# Shaping an antibody against a DUF2249 domain

The surface in question belongs to a DUF2249 domain-containing protein from an Ignavibacteriota bacterium. It runs from a short loop, along a helix rich in aromatic side chains, to neighbouring strands edged with charged residues. An antibody Fv covers this patch.

Target sequence: MAINKITFDHRLNQGDYEAEKIFNTYKKINEGDEIALLTKSDPKKLYYKLFSKTRGSFHWVPLKEGPNEWKVIIEKSLTI

Starting antibody: VH: EVQLVESGGGLVQPGGSLRLSCAASGFTISRYRMTWVRQAPGKGLEWVSVIFVSGSTNYADSVKGRFTISRHNSKNTLFLQMNSLRAEDTAVYYCARLIYGRGMDVWGQGTTVTVSS VL: DIQMTQSPSSLSASVGDRVTITCRASQSIDIFLNWYQQKPGKAPKLLIFAASYLHTGAPSRFSGSGSGTDFTLTISSLQPEDFATYYCQQDESPPPWTFGQGTKLEIK

The two are predicted to dock like this:
């Protein structure tokens, strides 16, 4: 069983339109698939925008947590 | 069932050491931030330490240099090594799972540490 | 460090009352505030995260509001089981993550 992984590299720009792109991708992926998110700063605002759109149906795994680089895996999951 | 169970508390003299354990079941601790929070008798909650998913750690100033948080992933167990204990370290110690952006959603029952001569 | 100040430190109320507890941060924490309930002899339980999101399994009579520095926990109709101490806690990065001093709610 293959796990799809799609990467969003936001180290160059961040904004509300990027949250929408991540959400649209999230809708298209299968349960167990992953989105990788790369940012220069703590992506908390993006997290809550995604949370509000998905009602928290994802698992957020922060593999790097700053200070100058964040890497987060967003897994599509119905369980915590 | 998601569960955390602390152990290793007890009575110890000032300057002594204790190692607390927190056994997790129903989830994999290495995929979450794991924390220790303490509560002195009749007092409020105080965050003590965190181990991040990456394995990096952070500590409250009151315990920095004396306490070490760690985990053993194959045992699914969190630890707090407490050295150079002081009377003010007397507290109930809780372990908790910290969900990014969602707070501490699972807590253990606590284990009591008493530092007294 | 970000200091969290709760008000009041304690209060008494009757079953059915609407209860409001406030929490103030010493600097802006955006919406990164959680509320916990702790009953005597028990571990805390998460009620509210991100200022206003009700944690799964928490009773719907609990609600939260606020952003920046001023936050409120509201119990719309107090029940006997709501006798507890309530803590706010900021989780703005990076740590330390600080708690308010607590608000003890007593049922008349």
């Amino acid at each position: 069983m293959a796990i799809n992984k799609i990467t969003f590299d936001h180290r160059l720009n961040q904004g509300d339109y990027e949250a929408e792109k991540i959400f649209n991708t999230y809708k298209k992926i299968n349960e167990g698939d992953e989105i990788a998110l790369l940012t220069k700063s703590d992506p908390k605002k993006l997290y809550y925008k995604l949370f509000s759109k998905t009602r928290g149906s994802f698992h957020w795994v922060p593999l790097k947590e700053g200070p100058n680089e964040w890497k987060v895996i967003i897994e599509k999951s119905l369980t915590i | 069932e998601v569960q955390l169970v602390e152990s290793g508390g007890g009575l110890v003299q000032p300057g002594g050491s204790l190692r607390l354990s927190c056994a997790a079941s129903g989830f994999t601790i290495s995929r979450y931030r794991m924390t220790w929070v303490r509560q002195a008798p009749g007092k409020g909650l105080e965050w003590v330490s965190v181990i991040f998913v990456s394995g990096s750690t952070n500590y409250a100033d009151s315990v920095k240099g004396r306490f070490t948080i760690s985990r053993h992933n194959s045992k699914n167990t969190l630890f707090l090594q407490m050295n150079s204990l002081r009377a003010e370290d007397t507290a109930v110690y809780y372990c908790a799972r910290l969900i990014y952006g969602r707070g501490m959603d699972v807590w253990g029952q606590g284990t009591t540490v008493t530092v007294s001569s | 460090d970000i200091q969290m100040t709760q008000s009041p430190s304690s209060l008494s109320a009757s079953v059915g009352d609407r209860v409001t507890i406030t929490c103030r941060a010493s600097q802006s924490i955006d919406i990164f505030l959680n509320w916990y309930q702790q009953k005597p002899g028990k571990a805390p339980k998460l009620l509210i995260f991100a200022a206003s999101y009700l944690h799964t399994g928490a009773p719907s009579r609990f609600s939260g509001s606020g952003s920046g520095t001023d936050f409120t926990l509201t119990i719309s109709s107090l029940q006997p089981e709501d006798f507890a101490t309530y803590y706010c806690q900021q989780d703005e990065s990076p740590p330390p993550w600080t708690f308010g001093q607590g608000t003890k709610l007593e049922i008349k």

Every structure here is computed, and every verdict on binding comes from a prediction about the interface, not from measurement. H: and L: mark the antibody's heavy and light chains, each numbered sequentially; residues without a prefix are the target's. Each round is compared with the template, the best design up to that point.

## CDR-H3 and its neighbours

Q: H:Tyr100 hydrogen-bonds to Asp42 and the Lys44 backbone, bonds to Tyr47 through its own backbone, and nestles among Lys44, Tyr47, Trp60 and Trp70. L:Phe32 rests against Lys44 and Tyr48. What does H:Tyr100→Arg/L:Phe32→Met do?

A: The antibody is predicted to bind far more weakly, and no reliable arrangement of the complex emerges. Flexible chains probably cannot fill the space as the rings do, though the two effects cannot be separated.

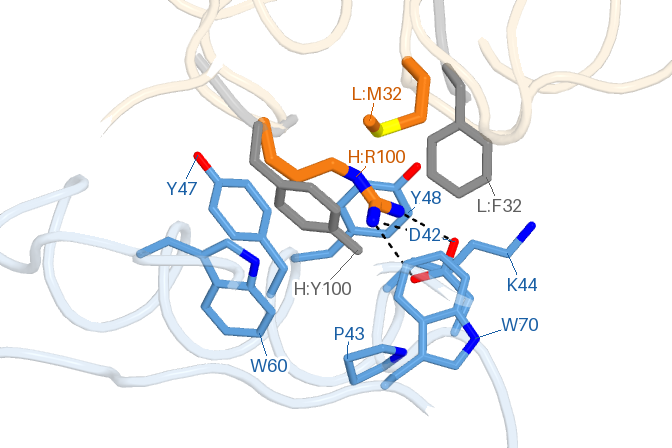
H:Tyr100→Arg/L:Phe32→Met near Asp42, Lys44, Tyr47 and Trp60, with old side chains gray, new ones orange and target residues blue. These views use one predicted model apiece and draw its polar contacts as dashes; the description keeps to bonds found in a majority of the models.

Q: In CDR-H2, H:Ser54 only grazes Pro62 and Leu63. How does H:Ser54→Asp fare?

A: It is predicted to stabilize the complex and enters the template. The aspartate lies lightly against Leu63 and Lys64, whose positive charge plausibly attracts it. H:Val53 gains Leu63 and H:Tyr100 trades Trp70 for Pro62, while L:Ser93 loses a hydrogen bond to Asp42.

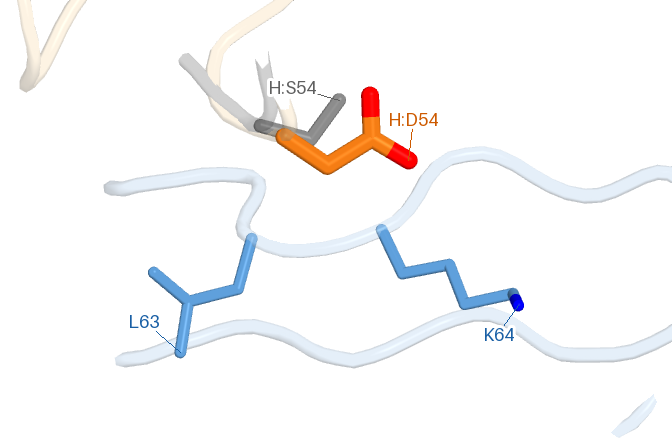
H:Ser54→Asp beside Leu63 and Lys64.

Q: H:Phe52 leans on Glu65, H:Arg102 lies across Tyr47 and Phe51, and the L:Asp91 backbone hydrogen-bonds to Lys44. What follows from H:Phe52→His/H:Arg102→Lys/L:Asp91→Asn?

A: Weaker binding is predicted. The histidine and asparagine only skim their partners, and the lysine keeps Phe51 but loses Tyr47. Each substitution looks conservative, yet each thins a contact, and the losses may add up.

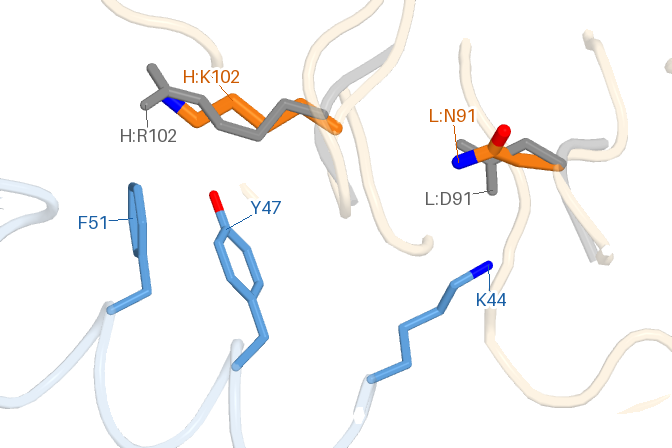
H:Arg102→Lys and L:Asp91→Asn with Lys44, Tyr47 and Phe51.

Q: H:Asp54 brushes Leu63 and Lys64, while H:Tyr100 sits among Asp42, Lys44, Tyr47, Trp60 and Pro62. What about H:Asp54→Asn/H:Tyr100→Asp?

A: This pair is predicted to be severely damaging, leaving the antibody's placement uncertain. An aspartate at H:100 would be short and would bring negative charge toward Asp42, although neutralizing H:54 may also contribute.

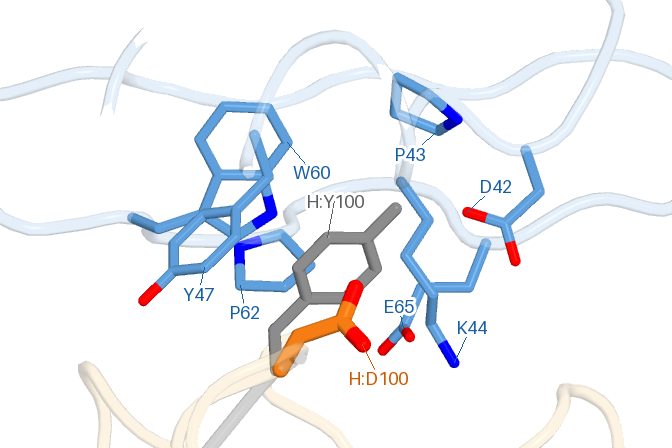
H:Tyr100→Asp amid Asp42, Lys44, Tyr47, Trp60 and Pro62.

Q: Histidine is aromatic and can form hydrogen bonds. How does H:Tyr100→His compare in that same niche?

A: It is predicted to destabilize the complex greatly, again with no dependable model of the interface. This round isolates the position. The smaller ring probably cannot both cover Tyr47 and Trp60 and reach the tyrosine's polar partners.

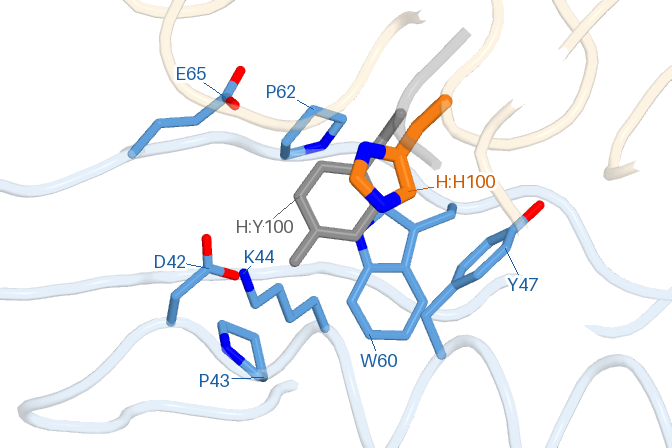
H:Tyr100→His amid Asp42, Lys44, Tyr47, Trp60 and Pro62.

## Around Tyr48 and the strand edge

Q: H:Tyr32 touches and hydrogen-bonds to His59, H:Asp54 borders Leu63 and Lys64, and L:Ala50 meets Tyr48. What comes of H:Tyr32→His/H:Asp54→Phe/L:Ala50→Ile?

A: The variant is predicted to bind more weakly. The phenylalanine settles against Leu63 and Lys64, but the histidine hardly reaches His59 and the isoleucine meets Phe51 instead of Tyr48. H:Gly101 and L:Phe32 also lose Tyr48, suggesting a disturbed fit along the helix.

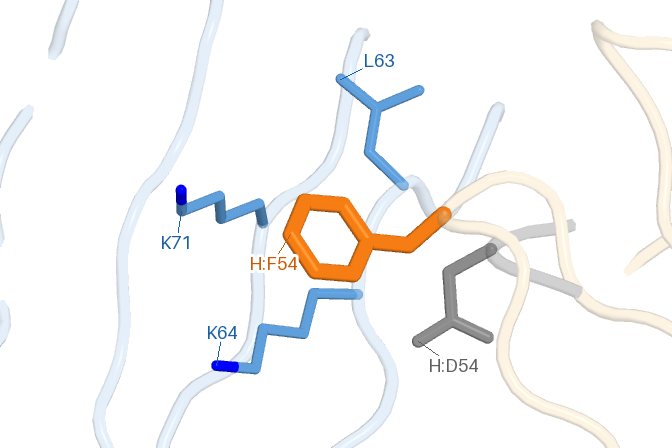
H:Asp54→Phe with Leu63, Lys64 and Lys71.

Q: With L:Ala50 against Tyr48, what is the effect of L:Ala50→Tyr alone?

A: It is predicted to be damaging. The new ring still touches Tyr48 and L:Glu92 gains a salt bridge to Lys44, but H:Tyr100 loses Pro62. Extra bulk here may nudge the antibody out of its preferred seat.

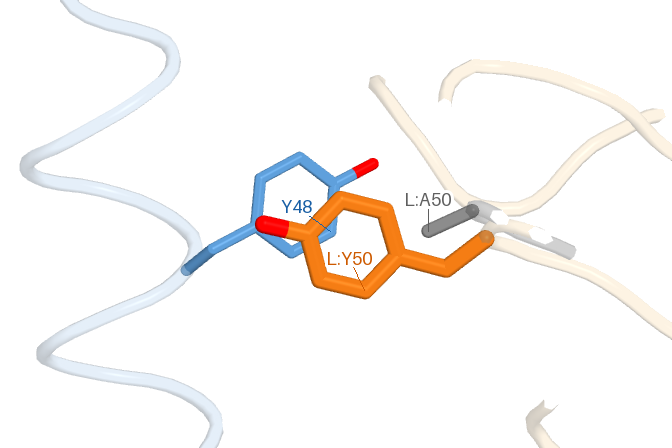
L:Ala50→Tyr beside Tyr48.

Q: H:Ile99 just brushes Tyr47, and the H:Gly101 backbone hydrogen-bonds to Tyr48. What happens with H:Ile99→Phe/H:Gly101→Trp?

A: The prediction is much weaker binding, with no trustworthy bound structure. Large rings on both sides of H:Tyr100 probably crowd the loop against the helix, though either could be responsible.

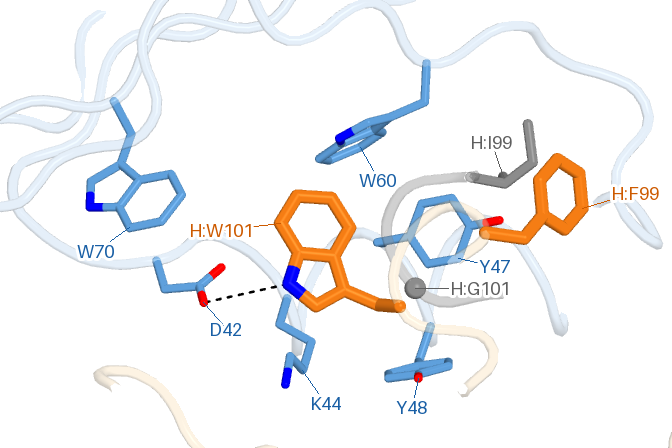
H:Ile99→Phe/H:Gly101→Trp near Lys44, Tyr47, Tyr48 and Trp60.

Q: H:Arg31 lies against His59 and forms a salt bridge with Glu75, H:Gly101 bonds to Tyr48, and L:Ile31 touches that same tyrosine. How does H:Arg31→Ile/H:Gly101→Asp/L:Ile31→Val turn out?

A: The set is predicted to destabilize the complex strongly. The aspartate gains a salt bridge to Lys44 and further bonding to Tyr48, but both position-31 residues lose hold of the target. H:Tyr100 loses its backbone bond to Tyr47, and H:Asp54 approaches the like-charged Glu65. Local gains seem to come with a poorer overall fit.

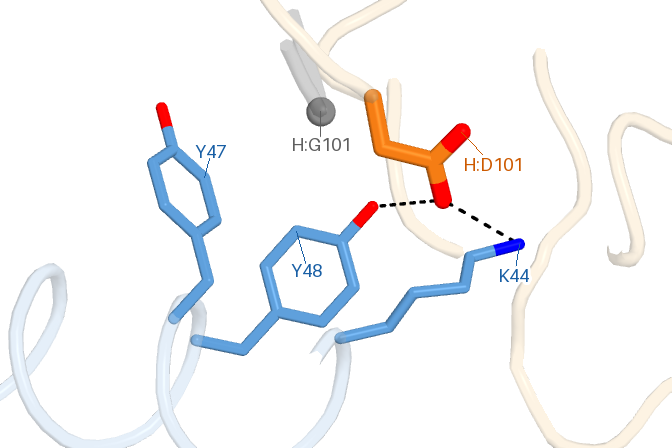
H:Gly101→Asp with Lys44, Tyr47 and Tyr48.

## The helix face and the periphery

Q: H:Arg102 covers Tyr47 and Phe51, L:Ile31 touches Tyr48, and L:Phe32 meets Lys44 and Tyr48. What does H:Arg102→Gln/L:Ile31→Ser/L:Phe32→Gln bring?

A: This design is predicted to bind more tightly and becomes the template. H:Gln102 hydrogen-bonds to Tyr47, L:Gln32 keeps Lys44, and the serine makes no lasting contact. L:Asp91 loses its backbone bond to Lys44, but L:Phe49 and L:Tyr53 now reach Tyr48. Trimming CDR-L1 may let those rings close in, though no substitution can be credited alone.

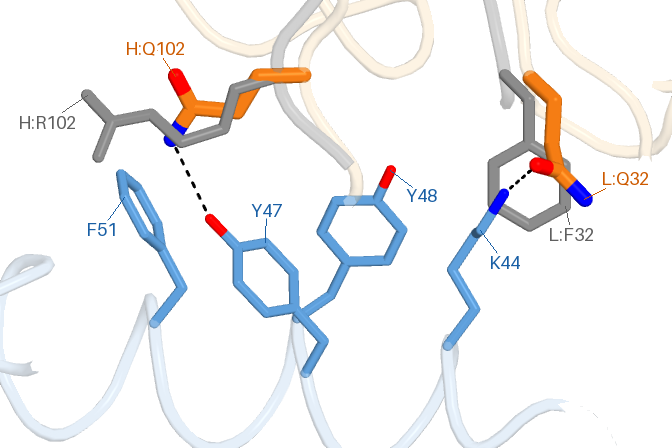
H:Arg102→Gln and L:Phe32→Gln with Lys44, Tyr47, Tyr48 and Phe51.

Q: Neither H:Thr28 nor H:Leu98 steadily touches the target. What should we expect of H:Thr28→Asp/H:Leu98→Asn?

A: The pair is predicted to be advantageous, and both join the template. Neither new residue makes steady contact, although H:Tyr100 now also meets Glu65. The contacts offer little explanation; an indirect effect on loop shape is possible.

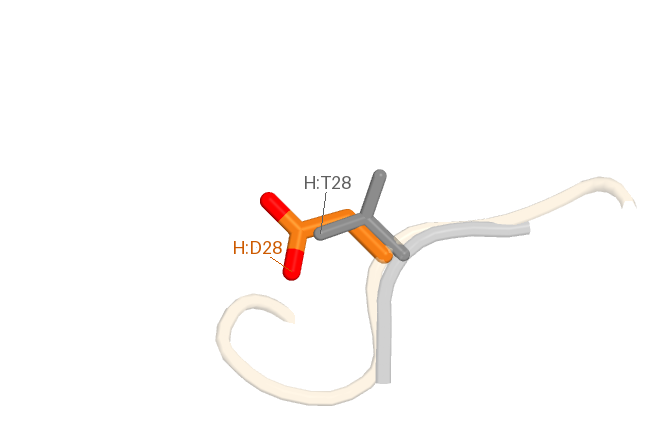
H:Thr28→Asp, with no target residue near enough to be drawn.

Q: H:Gln102 bonds to Tyr47, L:Ala50 touches Tyr48, and L:Tyr53 lies against Tyr48 and Phe51 while hydrogen-bonding to Ser52. What of H:Gln102→Leu/L:Ala50→Gln/L:Tyr53→Met?

A: Together they are predicted to destabilize the complex. The leucine covers Tyr47 and Phe51 without the hydrogen bond, the glutamine bonds to Tyr48, and the methionine keeps only Phe51. Lost polar contacts, or extra bulk at L:50, may outweigh the gains.

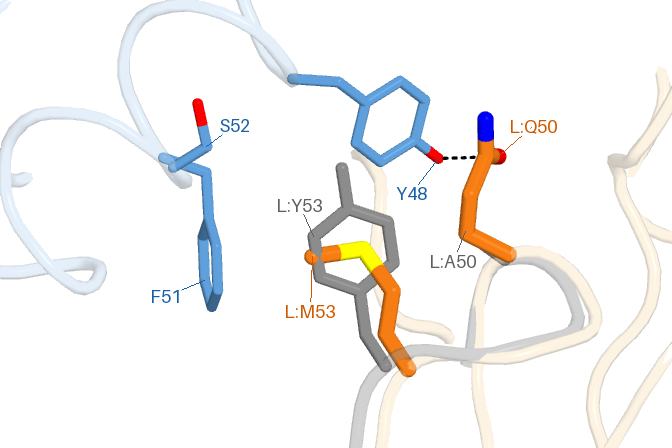
L:Ala50→Gln and L:Tyr53→Met with Tyr48, Phe51 and Ser52.

## The heavy chain across helix and strands

Q: H:Arg33 forms a salt bridge with Glu65, H:Gln102 bonds to Tyr47, and L:Glu92 has no persistent partner. Where does H:Arg33→Glu/H:Gln102→Gly/L:Glu92→Ile lead?

A: It leads to far weaker predicted binding and an unresolved bound position. Charge reversal opposite Glu65 is a likely cause, though glycine also removes the side chain that bonds to Tyr47.

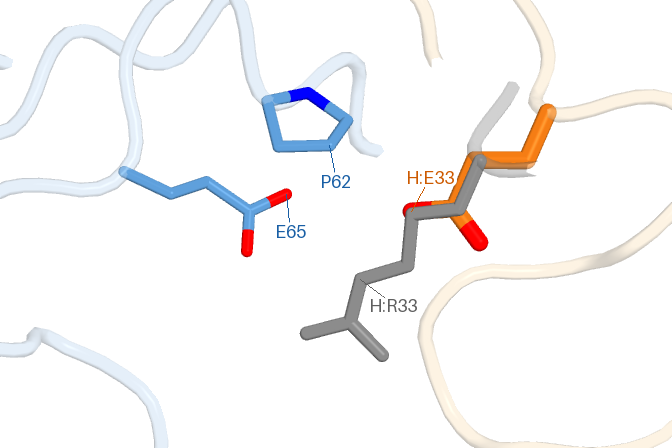
H:Arg33→Glu near Pro62 and Glu65.

Q: H:Gly101 contributes through its backbone bond to Tyr48. How is H:Gly101→Pro received?

A: It is predicted to be highly damaging. Proline touches Lys44, Tyr47 and Tyr48, but the backbone bond disappears, H:Tyr100 lets go of Lys44, and H:Phe52 leaves Glu65. Together with the tryptophan and aspartate rounds, this suggests that the loop needs glycine's small size and flexibility.

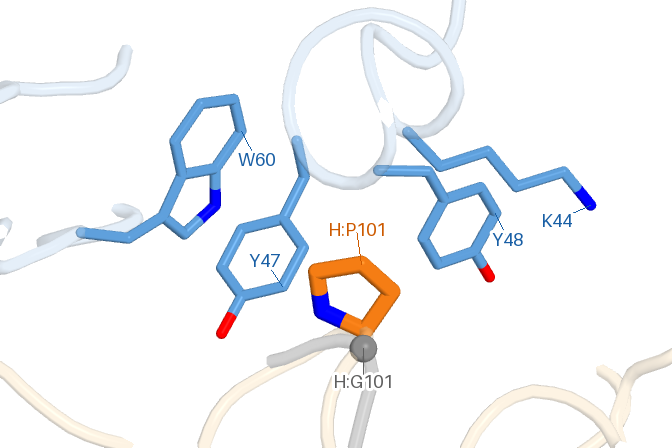
H:Gly101→Pro with Lys44, Tyr47, Tyr48 and Trp60.

Q: H:Arg31 now rests on Val61 while pairing with Glu75, H:Val53 meets Pro62 and Leu63, and the framework residue L:Phe49 touches Tyr48 and Phe51. What results from H:Arg31→Lys/H:Val53→Thr/L:Phe49→Leu?

A: The antibody is predicted to bind much more weakly. The lysine finds no steady partner, the threonine trades nonpolar contact for a bond to the Pro62 backbone, and the leucine retains only Phe51. H:Tyr100 also loses its snug fit against Lys44, Pro62 and Glu65. Similar charge or shape appears insufficient, though the blame cannot be divided.

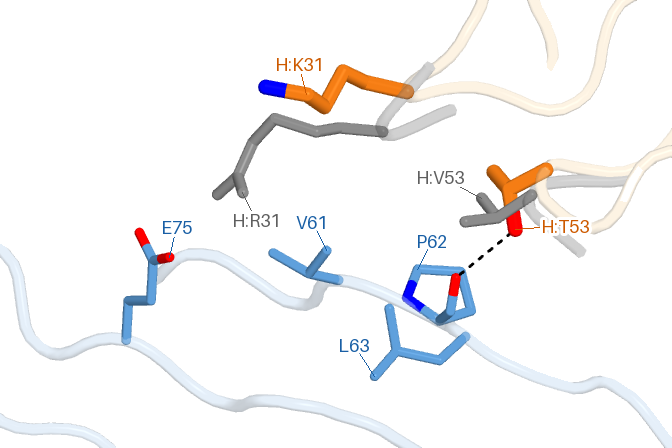
H:Arg31→Lys and H:Val53→Thr with Val61, Pro62, Leu63 and Glu75.

## The whole interface

The best design carries H:Thr28→Asp/H:Ser54→Asp/H:Leu98→Asn/H:Arg102→Gln/L:Ile31→Ser/L:Phe32→Gln. It is predicted to bind far more tightly than the starting antibody, and its interface is modelled with confidence.

Final antibody: VH: EVQLVESGGGLVQPGGSLRLSCAASGFDISRYRMTWVRQAPGKGLEWVSVIFVDGSTNYADSVKGRFTISRHNSKNTLFLQMNSLRAEDTAVYYCARNIYGQGMDVWGQGTTVTVSS VL: DIQMTQSPSSLSASVGDRVTITCRASQSIDSQLNWYQQKPGKAPKLLIFAASYLHTGAPSRFSGSGSGTDFTLTISSLQPEDFATYYCQQDESPPPWTFGQGTKLEIK

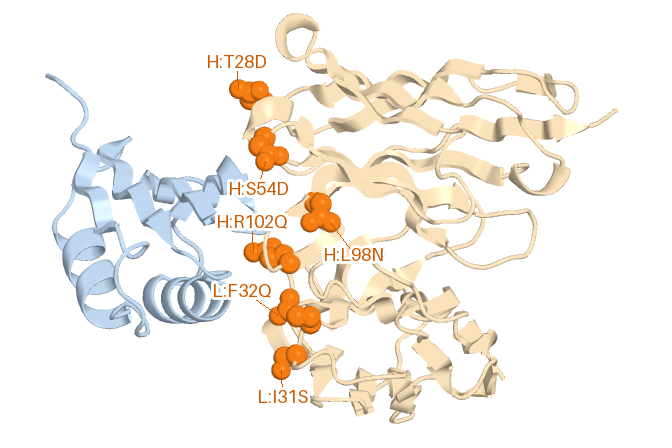
The final complex, with the target pale blue, the antibody pale orange and side chains that differ from the start as orange spheres.

What does this target want? The predictions favor tyrosine at H:100, filling the niche by Lys44, Tyr47, Trp60 and Pro62 and bonding to Asp42, with glycine at H:101 to bring the backbone up to Tyr48. Along the helix they favor a small residue at L:50. The best design also has aromatic rings at L:49 and L:53 against Tyr48 and Phe51, and glutamines at H:102 and L:32 meeting Tyr47 and Lys44.

On the strands, the predictions favor complementary charges: H:Arg31 with Glu75, H:Arg33 with Glu65, and H:Asp54 with Lys64, a salt bridge in the final model. Nonpolar H:Phe52 and H:Val53 fill in between. Support is most direct for H:54, H:100, H:101 and L:50, where substitutions are tested alone.

The predictions argue against replacing H:Tyr100, crowding or stiffening its loop, enlarging L:Ala50, or placing an acid opposite Glu65. A new contact seems to help little when it unseats those already there.